# Substitutions in a minibinder against dynein light chain

The target was dynein light chain from Plagiorchiida.

Target sequence: MTEGKPSVKSSDMPDDMREEVLKIAVDALKNSDVEKDIAGGLKESLDQKYGPNWHCVVGKHFGSKVSHEAGTFLFFYIGNRAFQVYKFG

Starting minibinder: SDKVLRVILKIPDLDSPDPGKLVIVKVEFVEKPSGLASLSLKSEKDSITMVADNKKDVIEMLKQPIEYIEENGLGEHSHAFFEALKRSLEILEQ

Structure prediction before any mutation:
Amino acid sequence: MTEGKPSVKSSDMPDDMREEVLKIAVDALKNSDVEKDIAGGLKESLDQKYGPNWHCVVGKHFGSKVSHEAGTFLFFYIGNRAFQVYKFG
Amino acid sequence: SDKVLRVILKIPDLDSPDPGKLVIVKVEFVEKPSGLASLSLKSEKDSITMVADNKKDVIEMLKQPIEYIEENGLGEHSHAFFEALKRSLEILEQ
């Protein structure tokens, strides 16, 4: 049915980048419901589109506080799954 | 070929009224030939999967939820899941 609209909890990404990353995450969920596949696919897409060193976290019930490159942080939910992406390094 | 480490952690469930109850947390660490690394922790109620370019970066990612909980309290996390995060860090840093 519906998979839930992404709900952004925290971000310093520019608006156009944030919207594109949310689309990538939704697409990753369409391709798998296994967290490792979702997180791996998300990282692969971000590395390809925005350069290397992306860190991707997918799960339930985790906190969000990380060091990151400016403009690269996004923490959001789709349904009951939390997503956190950022560049560091 | 992939390097895979799988560990099952059995941690006392301090949130349960049953004094003998254990939380089972399945830990999986995978390191691909390219260096791409992932760490997954899964229990009945909680999950987290971290993916980064290499093992060192996954270790640093793992420290962050641990530090978050230490600074802010468990929040929605179980005590057992917090212990599992710490144990996973010890295992990876060996």
């Amino acid at each position: 049915m519906t998979e839930g609209k992404p709900s952004v909890k925290s971000s310093d990404m520019p608006d156009d980048m944030r919207e594109e990353v949310l689309k990538i995450a939704v697409d990753a969920l369409k391709n798998s419901d296994v967290e490792k596949d979702i997180a791996g696919g998300l990282k692969e897409s971000l590395d390809q589109k925005y350069g290397p060193n992306w860190h991707c976290v997918v799960g339930k019930h985790f906190g969000s506080k990380v060091s990151h490159e400016a403009g690269t942080f996004l923490f959001f939910y789709i349904g009951n799954r939390a997503f956190q992406v950022y560049k560091f390094g | 070929s992939d390097k895979v480490l799988r560990v099952i952690l059995k941690i006392p469930d301090l949130d349960s009224p049953d004094p003998g109850k254990l939380v089972i947390v399945k830990v999986e660490f995978v390191e691909k030939p390219s260096g791409l690394a992932s760490l997954s922790l899964k229990s009945e109620k909680d999950s987290i999967t971290m993916v980064a370019d290499n093992k060192k970066d996954v270790i640093e990612m793992l420290k962050q939820p641990i530090e978050y909980i230490e600074e802010n309290g468990l929040g929605e996390h179980s005590h057992a899941f917090f212990e599992a995060l710490k144990r996973s860090l010890e295992i990876l840093e060996q």

All structures and outcomes here were computed, with each candidate judged by a prediction of its interface rather than by experiment.

## L36->F, M61->W and E76->Q

With L36->F, M61->W and E76->Q, the modelled interaction got weaker. Binder L36 had rested against target K43, whereas phenylalanine found no steady partner. On the binder's helix, tryptophan traded M61's packing against target H55 and C56 for V57, Y86 and a hydrogen bond to Q84. Loop residue Q76 only grazed target H61. The salt bridge from binder E71 to target K65 also disappeared, so the losses were widely spread.

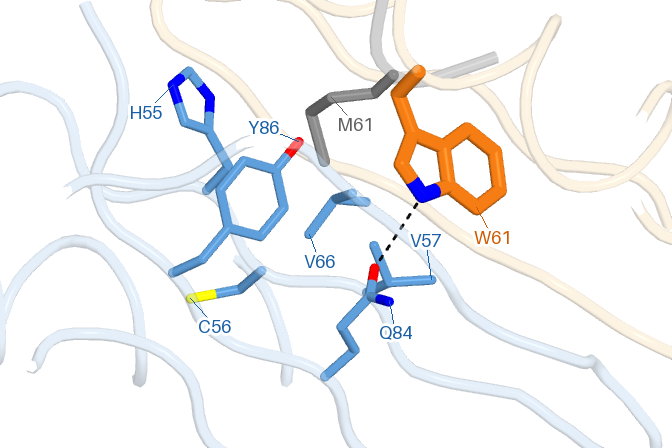
M61->W near target H55, C56, V57, Q84 and Y86, with the old side chain gray, the new one orange and target residues blue. Throughout, dashed lines are the polar contacts of just the one model drawn; only those that persist from model to model count as bonds in the text.

## I48->F

The I48->F candidate came out behind in the prediction. Position 48 lies on the binder strand that pairs with a target strand, and both side chains packed against target V57 and F62. However, binder A52, M61 and Y68 each lost a contact, suggesting that the larger ring disturbed the fit nearby.

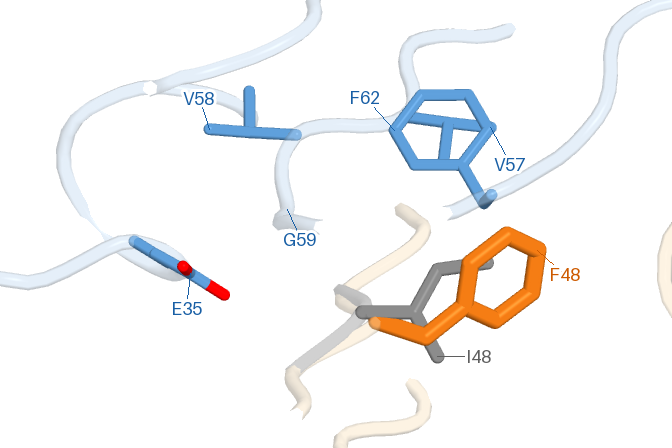
I48->F beside target V57 and F62.

## D53->K, D57->T and E71->F

Combining D53->K, D57->T and E71->F gave a candidate inferior by the score. The binder's loop residue D53 had formed a salt bridge with target K43 and hydrogen bonds with target N53; lysine kept only a bond to N53. Threonine preserved the packing on target H55, but phenylalanine gave up the salt bridge to target K65. Losing two charge pairs was a plausible cause.

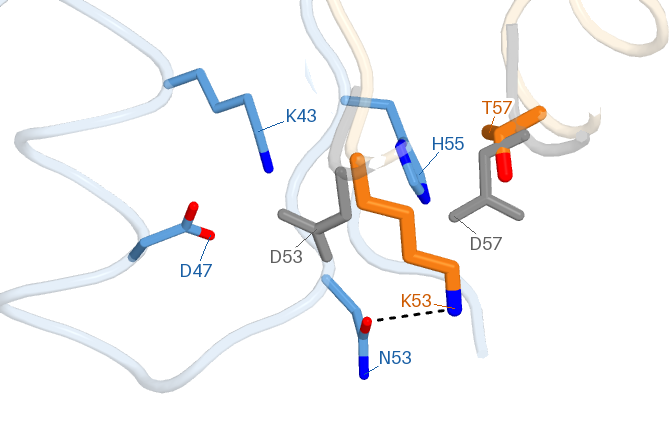
D53->K and D57->T with target K43, D47, N53 and H55.

## D53->K, M61->F and E76->L

The candidate carrying D53->K, M61->F and E76->L was expected to be a much weaker binder. This time binder K53 merely leaned on target N53, without a salt bridge or hydrogen bond. Phenylalanine moved from methionine's partners to target V57 and V66, while leucine stayed against target H61. Binder Y68 lost its hold on target G63 and S64, perhaps because the ring at 61 displaced the helix.

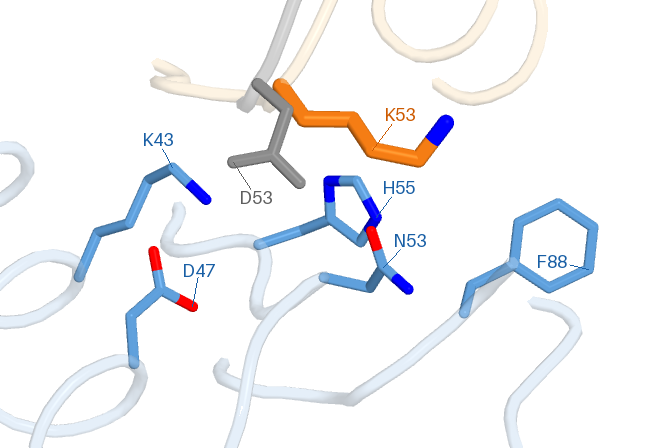
D53->K near target K43, D47 and N53.

## E76->Y

E76->Y left the prediction about level with the running best, still the starting design. Tyrosine packed against target H61 just as glutamate had, so this loop position did not appear to need a negative charge.

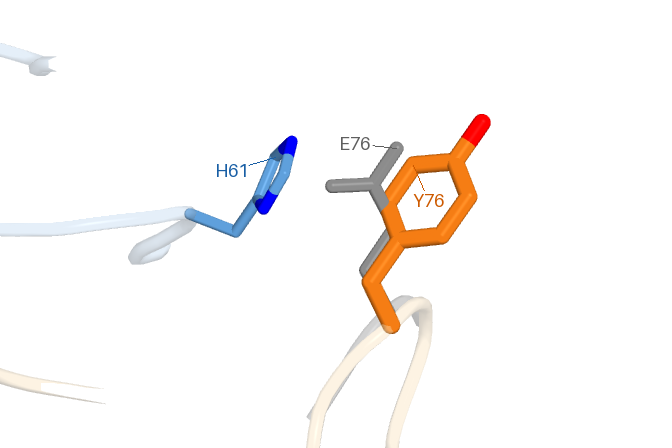
E76->Y next to target H61.

## H77->Q

The modelled interaction got stronger with H77->Q, and this candidate became the running best. Glutamine kept the binder loop's hydrogen bond to the backbone of target H61 and its packing on that residue, but no longer touched target F62. A flexible amide may have suited the spot better than a ring, though no added contact explained the gain.

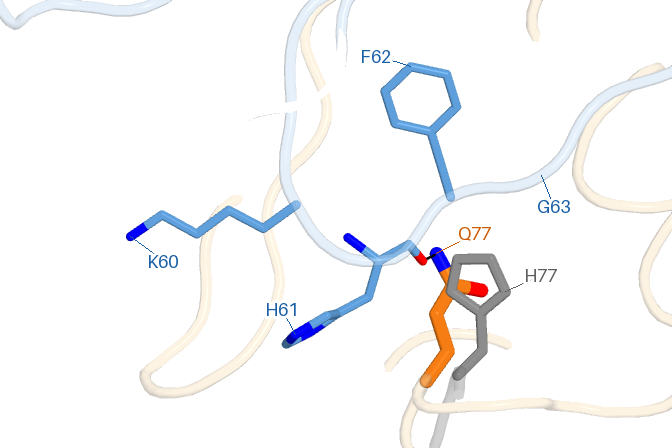
H77->Q alongside target H61 and F62.

## S47->E

S47->E was inferior to the running best by the score. On the pairing strand, serine had hydrogen-bonded to target E35. Glutamate kept the backbone pairing with target K60 but put a negative charge next to E35, and binder T49 lost its own bond to that residue. Repulsion between the two carboxylates was the likely cause.

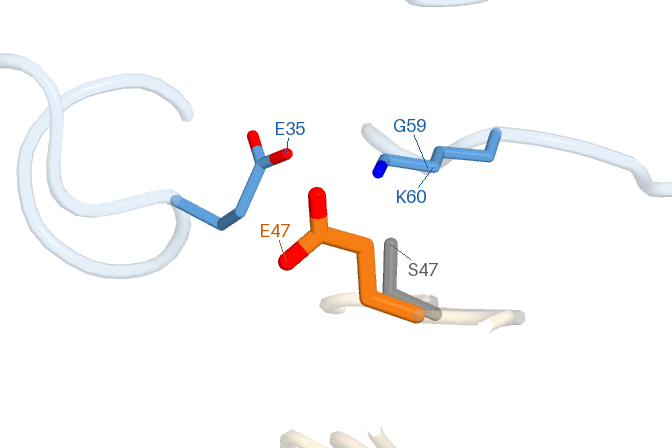
S47->E with target E35, G59 and K60.

## I59->L, E60->R and P65->I

The helix substitutions I59->L, E60->R and P65->I came out ahead in the prediction and were carried forward. Where E60 had lacked a steady contact, arginine hydrogen-bonded to target H55 and lay against target F88. Position 59 remained without a partner, and I65 brushed target V57, G63 and S64, where proline had brushed only G63.

On the pairing strand, the backbones of binder I48 and T49 gained hydrogen bonds to target E35, and T49 reached target A39. Replacing a helical proline might have helped the binder settle, but the three effects could not be separated.

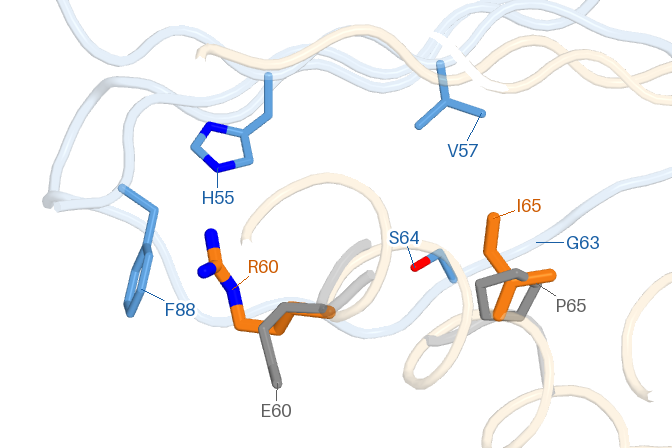
E60->R and P65->I with target H55, V57, G63, S64 and F88.

## D46->R, D53->S and R60->L

With D46->R, D53->S and R60->L, the modelled interaction became far weaker. Arginine in the binder's loop still engaged target H61, now through that residue's backbone and by packing. Serine reduced the salt bridge with target K43 to a hydrogen bond and let go of target N53. Leucine kept target F88 but could not hydrogen-bond to H55. The strand's newly gained contacts with target E35 and A39 vanished too.

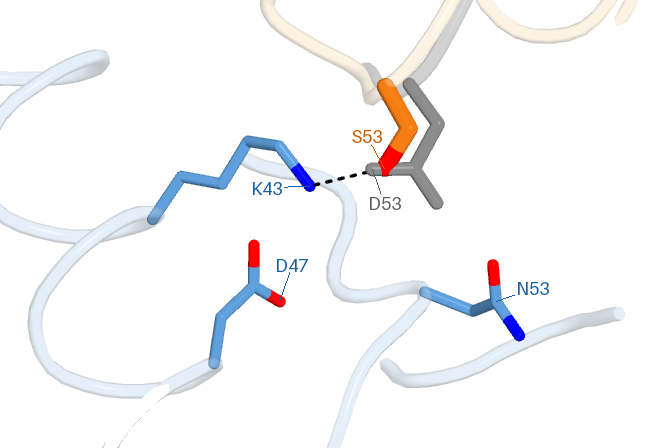
D53->S near target K43, D47 and N53.

## V30->D, I48->Y and Y68->L

V30->D, I48->Y and Y68->L together fell far behind in the prediction. Aspartate turned a glancing contact with target K36 into a salt bridge, and leucine shifted the helix's packing from target G63 and S64 to S64 and K65. Tyrosine still met target V57 and F62, but the backbone bonds from binder positions 48 and 49 to target E35 were lost. As with phenylalanine, a ring at 48 may have crowded the strand.

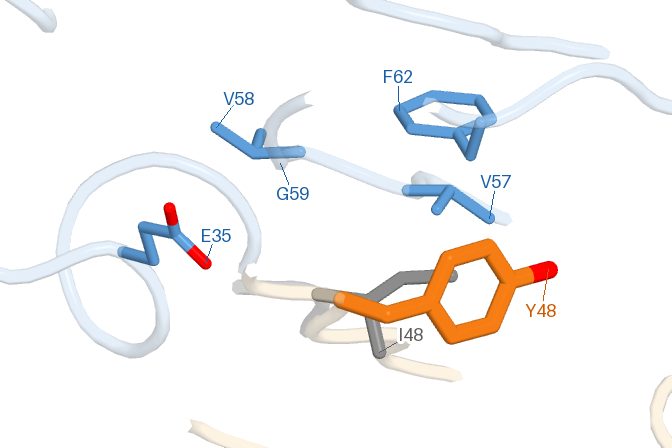
I48->Y beside target E35, V57 and F62.

## I8->T

The score barely moved with I8->T. Neither side chain, on the binder's first strand, had a steady target contact. Binder S47 lost one hydrogen bond to the backbone of target K60, at no evident cost.

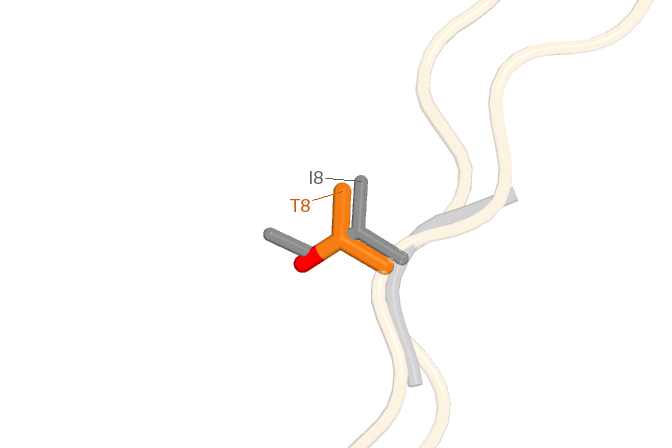
I8->T, with no target residue close enough to draw.

## S38->D, S47->T and D53->H

A much weaker binder was expected from S38->D, S47->T and D53->H. Aspartate moved into fuller contact with target K36 without forming a salt bridge. Threonine preserved serine's bond to target E35 and the backbone pairing with K60. Histidine only packed on target N53, giving up aspartate's hydrogen bonds and its salt bridge to target K43. The whole binder shifted, and its backbone bonds to E35 broke.

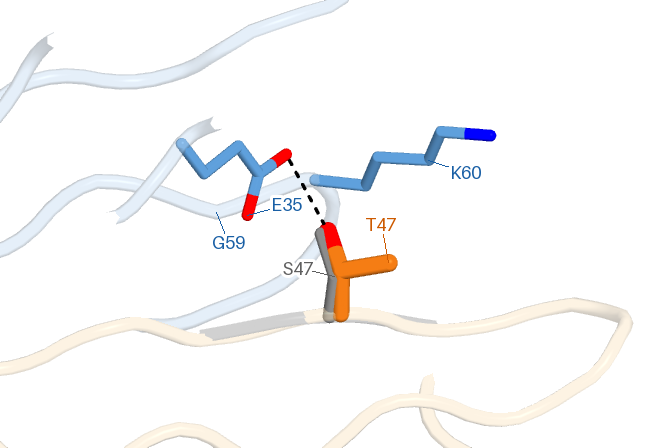
S47->T with target E35, G59 and K60.

## A52->V, M61->S and Q64->I

The candidate with A52->V, M61->S and Q64->I was markedly inferior by the score. Valine and isoleucine kept their predecessors' partners, target H55 and V66 respectively. Serine hydrogen-bonded to target Y86 but abandoned methionine's packing on H55, and the binder strand lost contacts with target E35 and A39. Methionine's flexible, nonpolar chain may have fitted better than either serine or the earlier rings, although position 61 was never changed alone.

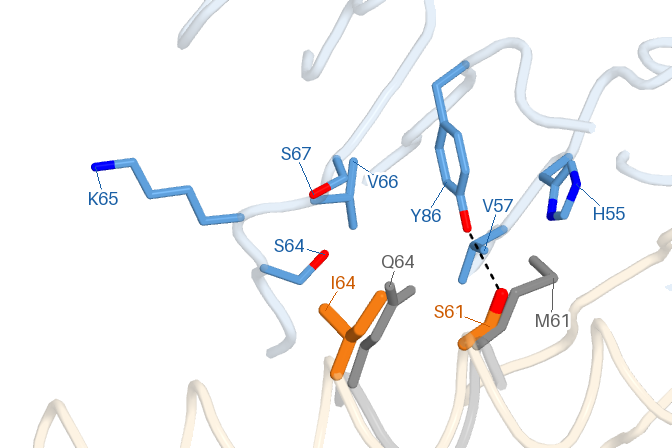
Q64->I and M61->S among target H55, V57, V66 and Y86.

## Q64->R, Y68->D and E76->K

Q64->R, Y68->D and E76->K weakened the modelled interaction. Arginine only skimmed target K65 and V66, whereas glutamine had packed against V66. Aspartate retained target G63 but lost S64, and lysine maintained the loop's contact with target H61. Thinner packing along the binder's helix could have accounted for the decline, together with the loss of strand contacts to target E35 and A39.

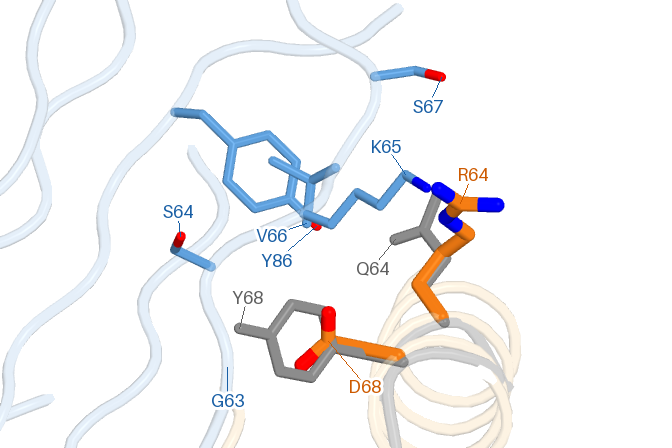
Y68->D and Q64->R facing target G63, S64, K65 and V66.

## E28->G

E28->G came out roughly even in the prediction. Glycine removed the salt bridge from the binder's second strand to target K36, so that charge pair apparently contributed little. Exposed salt bridges often do, because water competes for both partners.

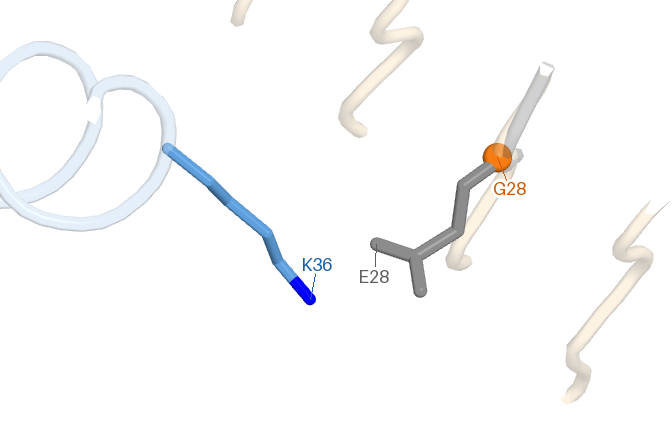
E28->G near target K36.

## V30->A

V30->A also made no clear difference to the score. Valine and alanine both made only marginal contact with target K36, so shortening this binder side chain gave up little.

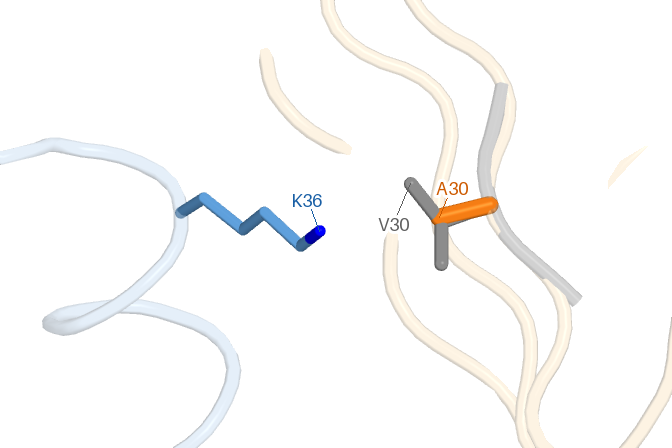
V30->A near target K36.

## K42->E, K45->E and E76->K

The candidate with K42->E, K45->E and E76->K was expected to be a stronger binder and became the running best. Position 42 had no steady target contact before or after. E45 lost the backbone hydrogen bond that K45 had made to target H61, while K76 packed on H61 as glutamate had. Binder D46 and Q77 gained packing against H61, and binder M61 against target C56.

Altered charge around the loops may have helped, but no substitution was isolated. E76->K had also appeared in a candidate that fell behind, so its effect remained uncertain.

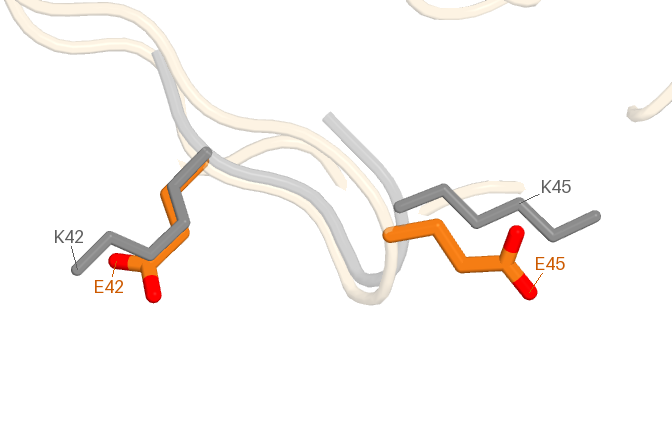
K45->E and K42->E, with no target residue close enough to draw.

## R60->Q

With R60->Q, the modelled interaction stayed about as strong. Glutamine lost both the hydrogen bond to target H55 and the packing on target F88. Those contacts therefore seemed dispensable, which cast doubt on them as the source of the earlier gain from the helix substitutions.

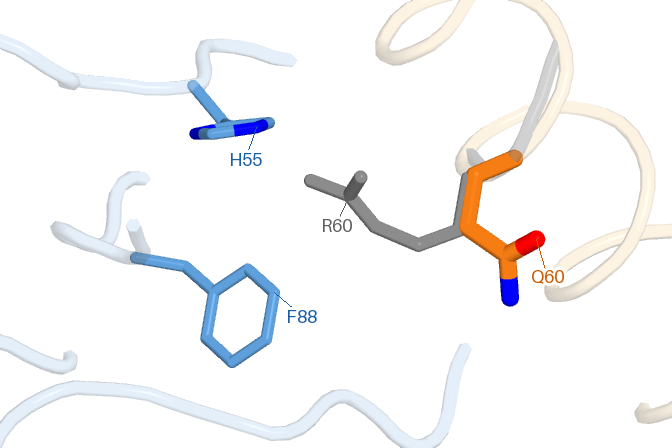
R60->Q with target H55 and F88.

## I48->K

I48->K was far inferior by the score. The prediction could not place this binder reliably, so its contacts could not be read. Isoleucine had sat against target V57 and F62, and burying a charge on that nonpolar patch would probably have been costly.

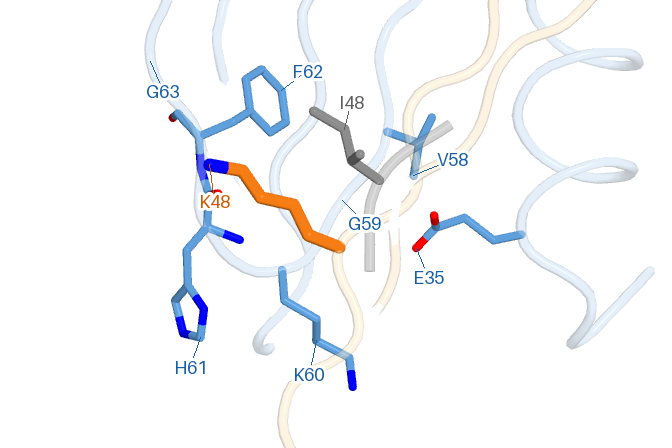
I48->K laid onto the earlier design's pose, near target E35, G59 and F62.

## The final design

The best design overall carried K42->E, K45->E, I59->L, E60->R, P65->I, E76->K and H77->Q. It came out far ahead of the start, with a confidently predicted interface.

Final sequence: SDKVLRVILKIPDLDSPDPGKLVIVKVEFVEKPSGLASLSLESEEDSITMVADNKKDVLRMLKQIIEYIEENGLGKQSHAFFEALKRSLEILEQ

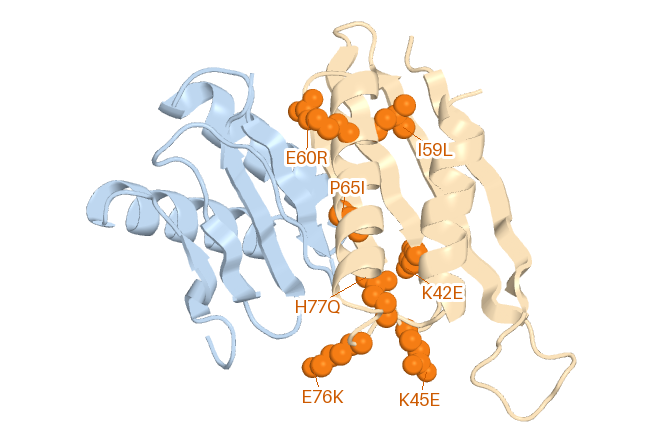
The whole final complex, with the target pale blue, the binder pale orange and side chains that differ from the start as orange spheres.

## What this target wants

The predictions favored a binder strand whose positions 47, 49 and 51 paired backbone to backbone with target K60, V58 and C56. Isoleucine suited binder position 48, against target V57 and F62, while phenylalanine and especially lysine did worse. Target E35 was best met by small hydroxyl side chains such as S47 and T49 and by the strand's backbone, with no acid at 47.

Beyond the strand, the predictions favored aspartate at binder position 53, bridging to target K43 and hydrogen-bonding to N53. On the helix, they favored M61 against target H55 and C56, Q64 against V66, and Y68 over G63 and S64. Every replacement at these four positions fell behind, though always alongside other substitutions. Near target H61, glutamine at binder position 77 gave the only gain traced to a single substitution.

Binder positions 8, 28, 30, 60 and 76 each tolerated a change, leaving room for variation. The predictions favored protecting the paired strand and its bonds to target E35, and avoiding extra bulk or charge at position 48, over adding salt bridges to target K36 at the rim.